# Antibody recognition of an actinomycete lipoyl-binding domain

The surface covered by this antibody Fv consists of short strands and neighbouring loops on a lipoyl-binding domain-containing protein from Actinomycetes. It offers an arginine, a tyrosine, several small nonpolar side chains and stretches of accessible backbone.

Target sequence, possibly one domain of the protein: MVEVLFPMMTGDPQDQGVLTLWLVPDGDAVRPYQVLAEVTIDKFDAEINAPAAGVLTWHVQEGDEVAQGAVIATIA

Starting Fv: VH: QVQLVESGGGVVQPGRSLRLSCAASGFTFSSYYMHWVRQAPGKGLEWVAVIDDDGSLTYYTDSVKGRFTISRDNSKNTLYLQMNTLRAEDTAVYYCAREGYDDDSGYPYGMDVWGKGTTVTVSS VL: DIQMTQSPSSLSASVGDRVTITCRASQSVGSFLNWYQQKPGKAPKLLIYAASSLQSGVPSRFSGSGSGTDFTLTISSLQPEDFATYYCQQDYQIPLTFGGGTKVEIK

Co-folded model of the target and the binder:
Amino acid sequence: MVEVLFPMMTGDPQDQGVLTLWLVPDGDAVRPYQVLAEVTIDKFDAEINAPAAGVLTWHVQEGDEVAQGAVIATIA
Amino acid sequence: QVQLVESGGGVVQPGRSLRLSCAASGFTFSSYYMHWVRQAPGKGLEWVAVIDDDGSLTYYTDSVKGRFTISRDNSKNTLYLQMNTLRAEDTAVYYCAREGYDDDSGYPYGMDVWGKGTTVTVSS
Amino acid sequence: DIQMTQSPSSLSASVGDRVTITCRASQSVGSFLNWYQQKPGKAPKLLIYAASSLQSGVPSRFSGSGSGTDFTLTISSLQPEDFATYYCQQDYQIPLTFGGGTKVEIK
């Protein structure tokens, strides 16, 4: 089981961001490097990729505030 | 024997284009993700781009986005890097590399086969 | 982007010494950490993948350990052919990133 984390995007790890969009449905199969989601914090945006192949399970919903480094999904 | 051989490097002026090729042999090329990695003179390794097995997924380091295009022709067992609008900072040895693969896990396992490299020099 | 910081940048050691090289990621990469050896004028060679897995054909004196942000490459008994620069590299998140390298010189 592989954890997908909200990236560290700012110099303050206490800053919270938002998961803005899931590009892959909960429960779908993913491939390495496939873009899973878009996130934002302050005015920074990022795309989140799958680190490995497997079945994606969402741990957060679109619009949720998420701490940097927190688990947003798992792949198994 | 598993082998990757790059070609197409040279000396060019800034703003010009080059196309690098990487000929693969000794393995089923169409089953592997492929990378380009570069190394500026006297510097460390920098990842440039990745392409998946059928060419449907490509990703790039920020400094080359919009200028470089990774592609592959599986019928010719060849990986390409089209480099447009070259800059002095693109001067490097360019390596093609095969992504390692564990059948059991499906994890990418680093770059397990590398070519010898081809040199790109961008100078006025 | 995930920055990989290697330490030391260079070292000198004698044949037979135990050599330890460290790599720190700016955020967790789990076990998605690889180690490469590069000799002068040659392409890099994969030594360790998935933090601790030894690549086929690599001598058992090489080992990797760690997870998350802190990783170590160990050469248990340095040999003359181990004169090289060593790189860590994460493949957790795009863009893939390498450490700055550690040059190992034989006394």

HC and LC denote the binder's heavy and light chains, each numbered sequentially. All structures and binding effects here come from computation, and none is a laboratory measurement. Each mutant is built on, and compared with, the current lead, the best design so far.

## The target's Arg31 to Val35 loop

The first mutant, HC Asp52Ser + HC Pro108Leu, is predicted to enhance affinity. In CDR-H2, Ser52 gives up the aspartate's salt bridge to target Arg31, while HC Asp54 gains one. In CDR-H3, the proline only grazes target Tyr33, Pro51 and Ala52, whereas the longer leucine rests against target Pro32 and Tyr33. HC Tyr33 also gains a hydrogen bond to the target Pro32 backbone. Better nonpolar packing may contribute, but neither mutation is tested alone. Both are carried forward.

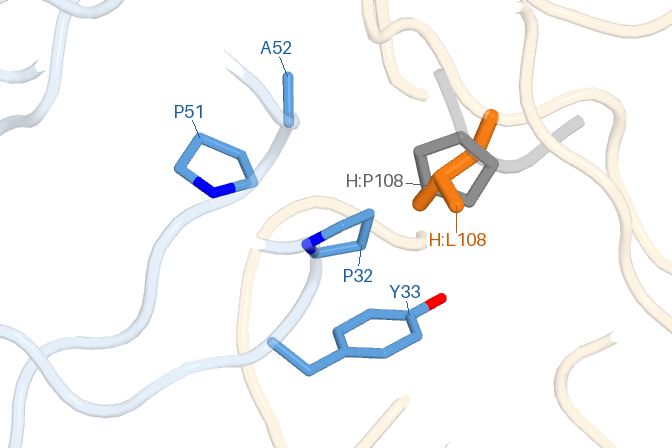
HC Pro108Leu, with the old side chain in gray, the new one in orange, and target Pro32, Tyr33, Pro51 and Ala52 in blue. In every panel, a dashed line is a polar contact in that particular model; only those that persist from model to model count as bonds in the text.

Computed against the current lead, LC Asp91Met is negative for binding. Either side chain at this CDR-L3 position only brushes target Tyr33 and Pro51. The losses lie elsewhere: HC Tyr33 and HC Tyr59 no longer hydrogen-bond to the backbone of target Pro32 and Val35, respectively. The longer methionine may disturb how the heavy chain sits, and it is not kept.

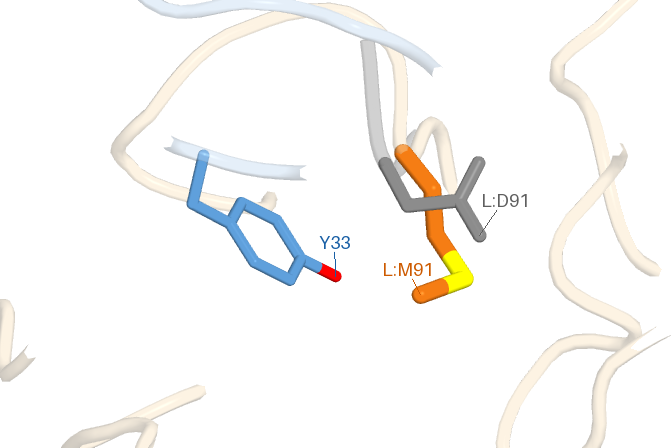
LC Asp91Met beside target Tyr33.

Per the model, HC Leu57Tyr probably lowers affinity sharply. The CDR-H2 leucine lies against target Gln34, and a larger, rigid ring may not fit there. The mutant cannot be placed reliably on the target, so this remains a guess. Leucine stays.

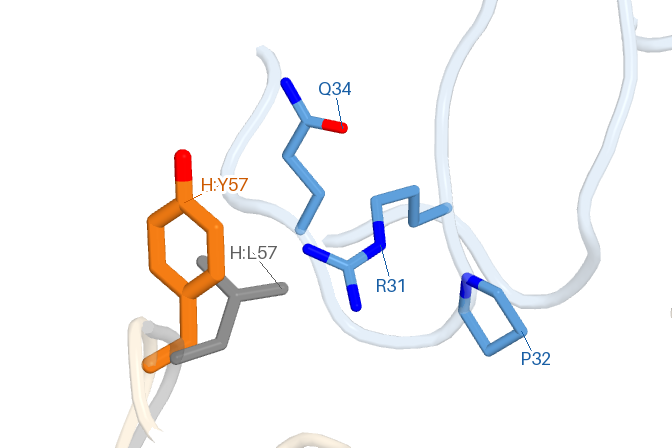
HC Leu57Tyr laid onto the earlier design's pose, with target Arg31, Pro32 and Gln34.

## The target's strands and Pro51

Next comes LC Tyr92Ile, and predicted affinity is much worse. The CDR-L3 tyrosine hydrogen-bonds to the backbone of target Glu3 and Leu5 and covers target Pro51, while its own backbone bonds to target Asn49. Isoleucine keeps only glancing contact with Asn49 and Pro51. It has neither the reach nor the hydroxyl of tyrosine, which likely explains the loss. The current lead stands.

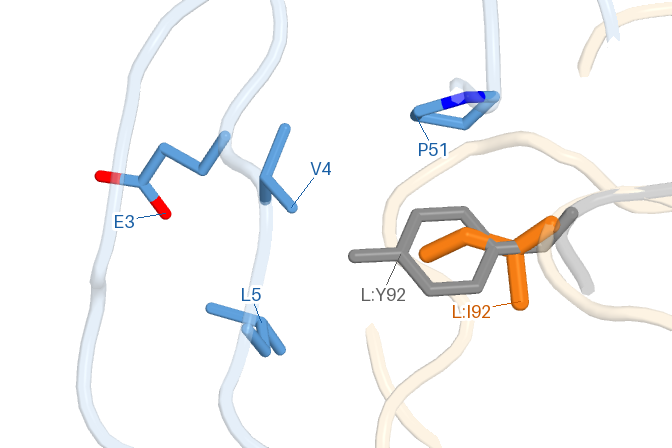
LC Tyr92Ile with target Glu3, Val4, Leu5 and Pro51.

In the prediction, LC Ser28Leu + LC Phe32Tyr appears to compromise binding. Leu28 turns a marginal contact with target Leu5 into packing. Tyr32 keeps the phenylalanine's contacts with target Val2 and Pro51 but loses target Ala52. The effects of these CDR-L1 mutations cannot be separated, and both are dropped.

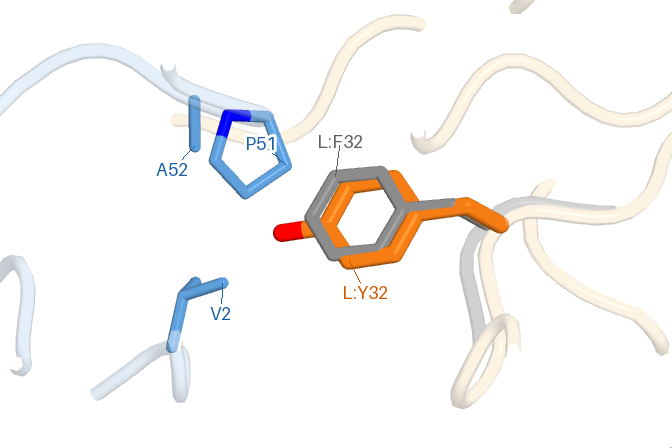
LC Phe32Tyr with target Val2, Pro51 and Ala52.

## Around target Arg31 and Pro32

The binder is next changed by HC Asp53Ile, and modelled binding is severely impaired. The aspartate forms a salt bridge with target Arg31, which isoleucine cannot do. With no dependable structure for the mutant, the cause could be the missing charge or the branched, nonpolar replacement. It is discarded.

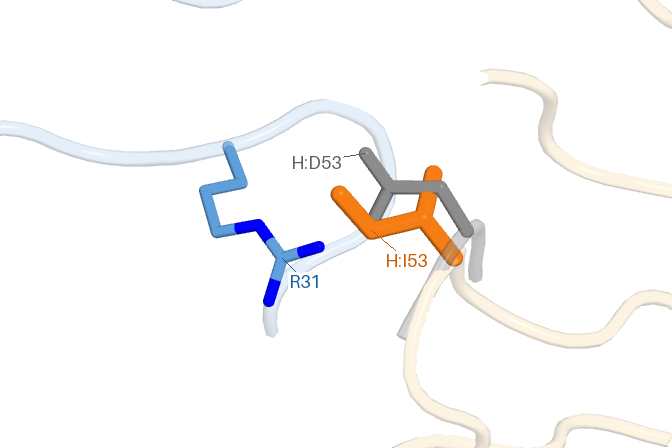
HC Asp53Ile superimposed on the earlier design's pose, with target Arg31.

HC Asp53Asn is predicted to roughly preserve affinity. Asparagine also loses the salt bridge and makes no lasting target contact, so lost charge alone does not explain the isoleucine result. The position more likely needs a small polar residue, perhaps because HC Asp54 can still pair with the arginine. The current lead keeps Asp53.

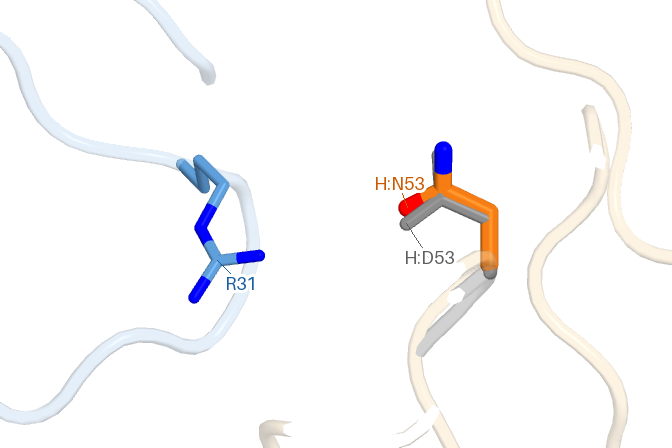
HC Asp53Asn beside target Arg31.

Compared with the current lead, HC Tyr101Phe computes as essentially flat for binding. Both rings sit against target Pro32 and Ala53, suggesting that the hydroxyl adds little at this CDR-H3 position. Tyrosine is retained.

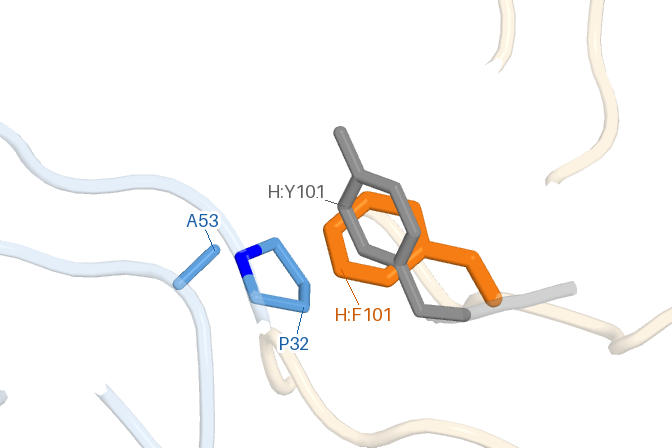
HC Tyr101Phe with target Pro32 and Ala53.

## Target Tyr33 and the N-terminal segment

By the model's estimate, LC Gln27Leu + LC Ile94Tyr probably lowers affinity a great deal. Gln27 contacts target Met8 and hydrogen-bonds to its backbone. Ile94 nestles against target Tyr33 and Asn49, bonding to the latter through its own backbone. Leucine lacks the glutamine's amide, and tyrosine may crowd the isoleucine's space. The mutant's placement is uncertain, however, and neither mutation can be singled out. Neither is kept.

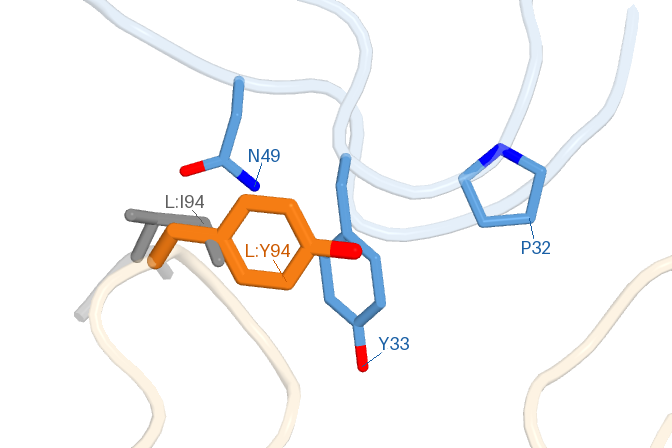
LC Ile94Tyr laid onto the earlier design's pose, with target Pro32, Tyr33 and Asn49.

With HC Glu99Asp, expected affinity falls steeply. The CDR-H3 glutamate both hydrogen-bonds to target Tyr33 and lies against it. Aspartate has the same charge but is one methylene shorter, so reach probably matters, although no reliable bound structure emerges to confirm this. Glutamate stays.

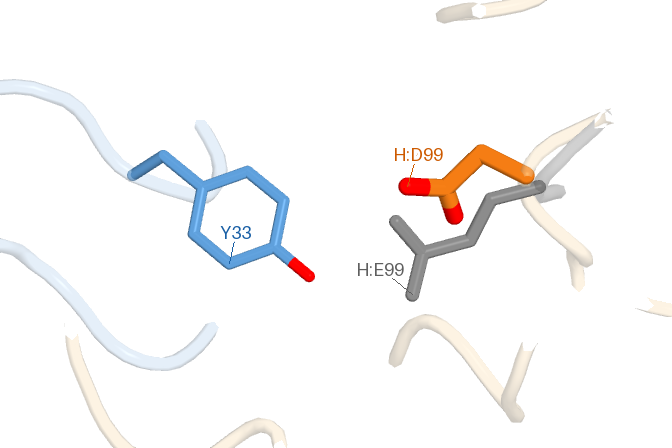
HC Glu99Asp overlaid on the earlier design's pose, with target Tyr33.

As modelled, LC Tyr92His appears to compromise binding badly. Like isoleucine, histidine only skims target Asn49 and Pro51, and the tyrosine's hydrogen bonds disappear. A smaller polar ring seems unable to cover Pro51 while reaching the backbone of target Glu3 and Leu5. The mutant is set aside.

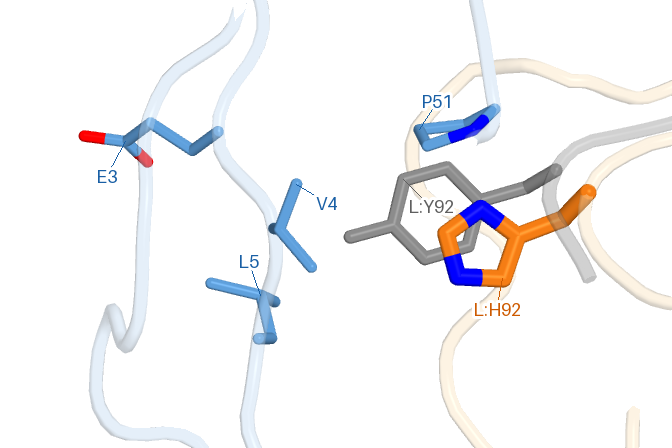
LC Tyr92His with target Glu3, Val4, Leu5 and Pro51.

## CDR-H3 and CDR-L3

The current lead receives HC Gly100Asn, and what follows is enhanced predicted binding. Neither residue makes a persistent contact with the target, so the contacts do not explain the gain. Replacing a flexible glycine might steady CDR-H3, whose neighbouring residues do meet the target. This mutant becomes the current lead.

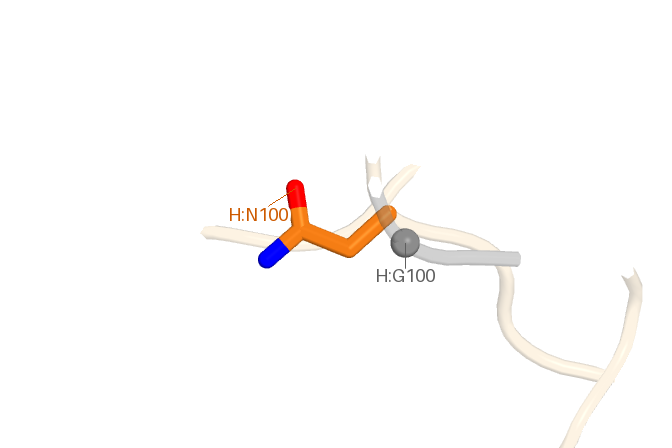
HC Gly100Asn, with no target residue close enough to be drawn.

HC Tyr107Asn is predicted to leave affinity about the same. The tyrosine leans on target Val2, whereas asparagine meets target Ala52 and hydrogen-bonds to the target Ala53 backbone. HC His35 meanwhile loses its packing against target Tyr33. Gains and losses plausibly cancel, and the mutation is not adopted.

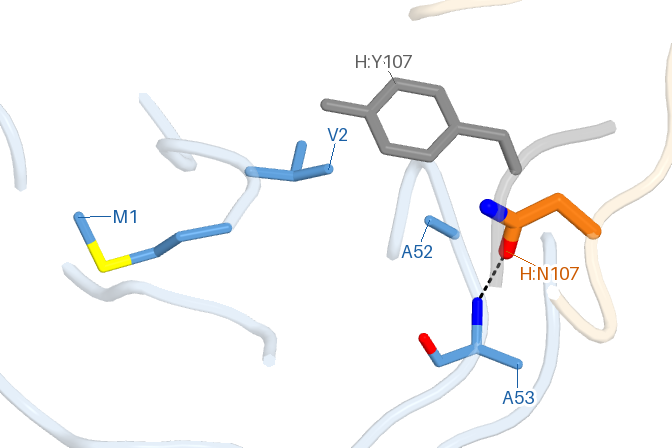
HC Tyr107Asn with target Met1, Val2, Ala52 and Ala53.

Against the current lead, the computed outcome of LC Asp91Asn is positive for binding. The residue itself still has only faint contact with target Tyr33 and Pro51. Elsewhere, HC Tyr107 gains packing against target Ala52, and LC Gln93 against target Asn49. HC His35 loses its packing with target Tyr33, and the backbones of LC Tyr92 and LC Ile94 stop bonding to Asn49. Methionine also removes the charge yet fares worse, so any benefit of neutrality seems to require a small polar side chain. The mutation is carried forward.

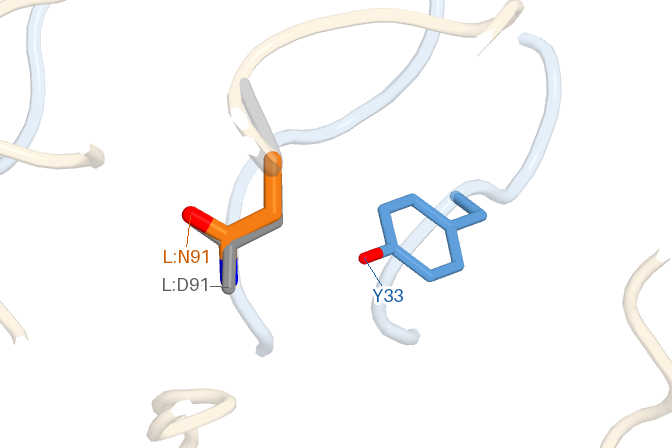
LC Asp91Asn beside target Tyr33.

According to the model, LC Tyr92Met probably lowers affinity. Methionine preserves the packing against target Pro51 but loses the hydrogen bonds to the backbone of target Glu3 and Leu5, while the LC Ile94 backbone regains its bond to target Asn49. The retained packing may explain why the penalty is smaller than for isoleucine or histidine, although those were made on an earlier lead. Tyrosine remains.

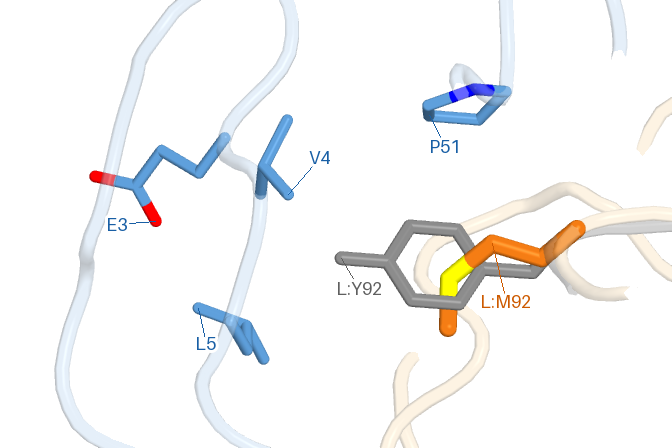
LC Tyr92Met with target Glu3, Val4, Leu5 and Pro51.

## The interface as a whole

The best design is HC Asp52Ser + HC Gly100Asn + HC Pro108Leu + LC Asp91Asn. It is predicted to bind far better than the starting Fv, and its interface is modelled with confidence.

Final Fv: VH: QVQLVESGGGVVQPGRSLRLSCAASGFTFSSYYMHWVRQAPGKGLEWVAVISDDGSLTYYTDSVKGRFTISRDNSKNTLYLQMNTLRAEDTAVYYCARENYDDDSGYLYGMDVWGKGTTVTVSS VL: DIQMTQSPSSLSASVGDRVTITCRASQSVGSFLNWYQQKPGKAPKLLIYAASSLQSGVPSRFSGSGSGTDFTLTISSLQPEDFATYYCQQNYQIPLTFGGGTKVEIK

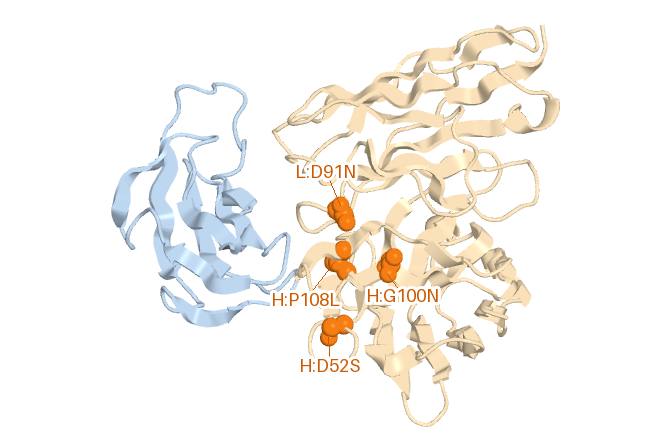
The final complex, with the target in pale blue, the binder in pale orange, and side chains that differ from the start as orange spheres.

The predictions favour a binder that surrounds target Pro32 and Tyr33 with nonpolar and aromatic side chains. These include HC Leu108, introduced together with HC Ser52, and either tyrosine or phenylalanine at HC 101. HC Tyr33 and HC Tyr59 bond to this loop's backbone, and HC 99 appears to need the full length of glutamate. Target Arg31 is met by polar residues: HC Asp53, Asp54 and Ser56.

On the light chain, the predictions favour tyrosine at LC 92, the only residue tried there that both covers target Pro51 and bonds to the backbone of target Glu3 and Leu5. LC Gln27, Phe32 and Ile94 are worth keeping, though each is changed only in a double mutant. Asparagine is preferred at HC 100 and LC 91, despite little or no direct contact.

The predictions argue against shortening HC Glu99, replacing LC Tyr92, putting a bulky ring at HC 57, or placing a nonpolar side chain at HC 53 or LC 91.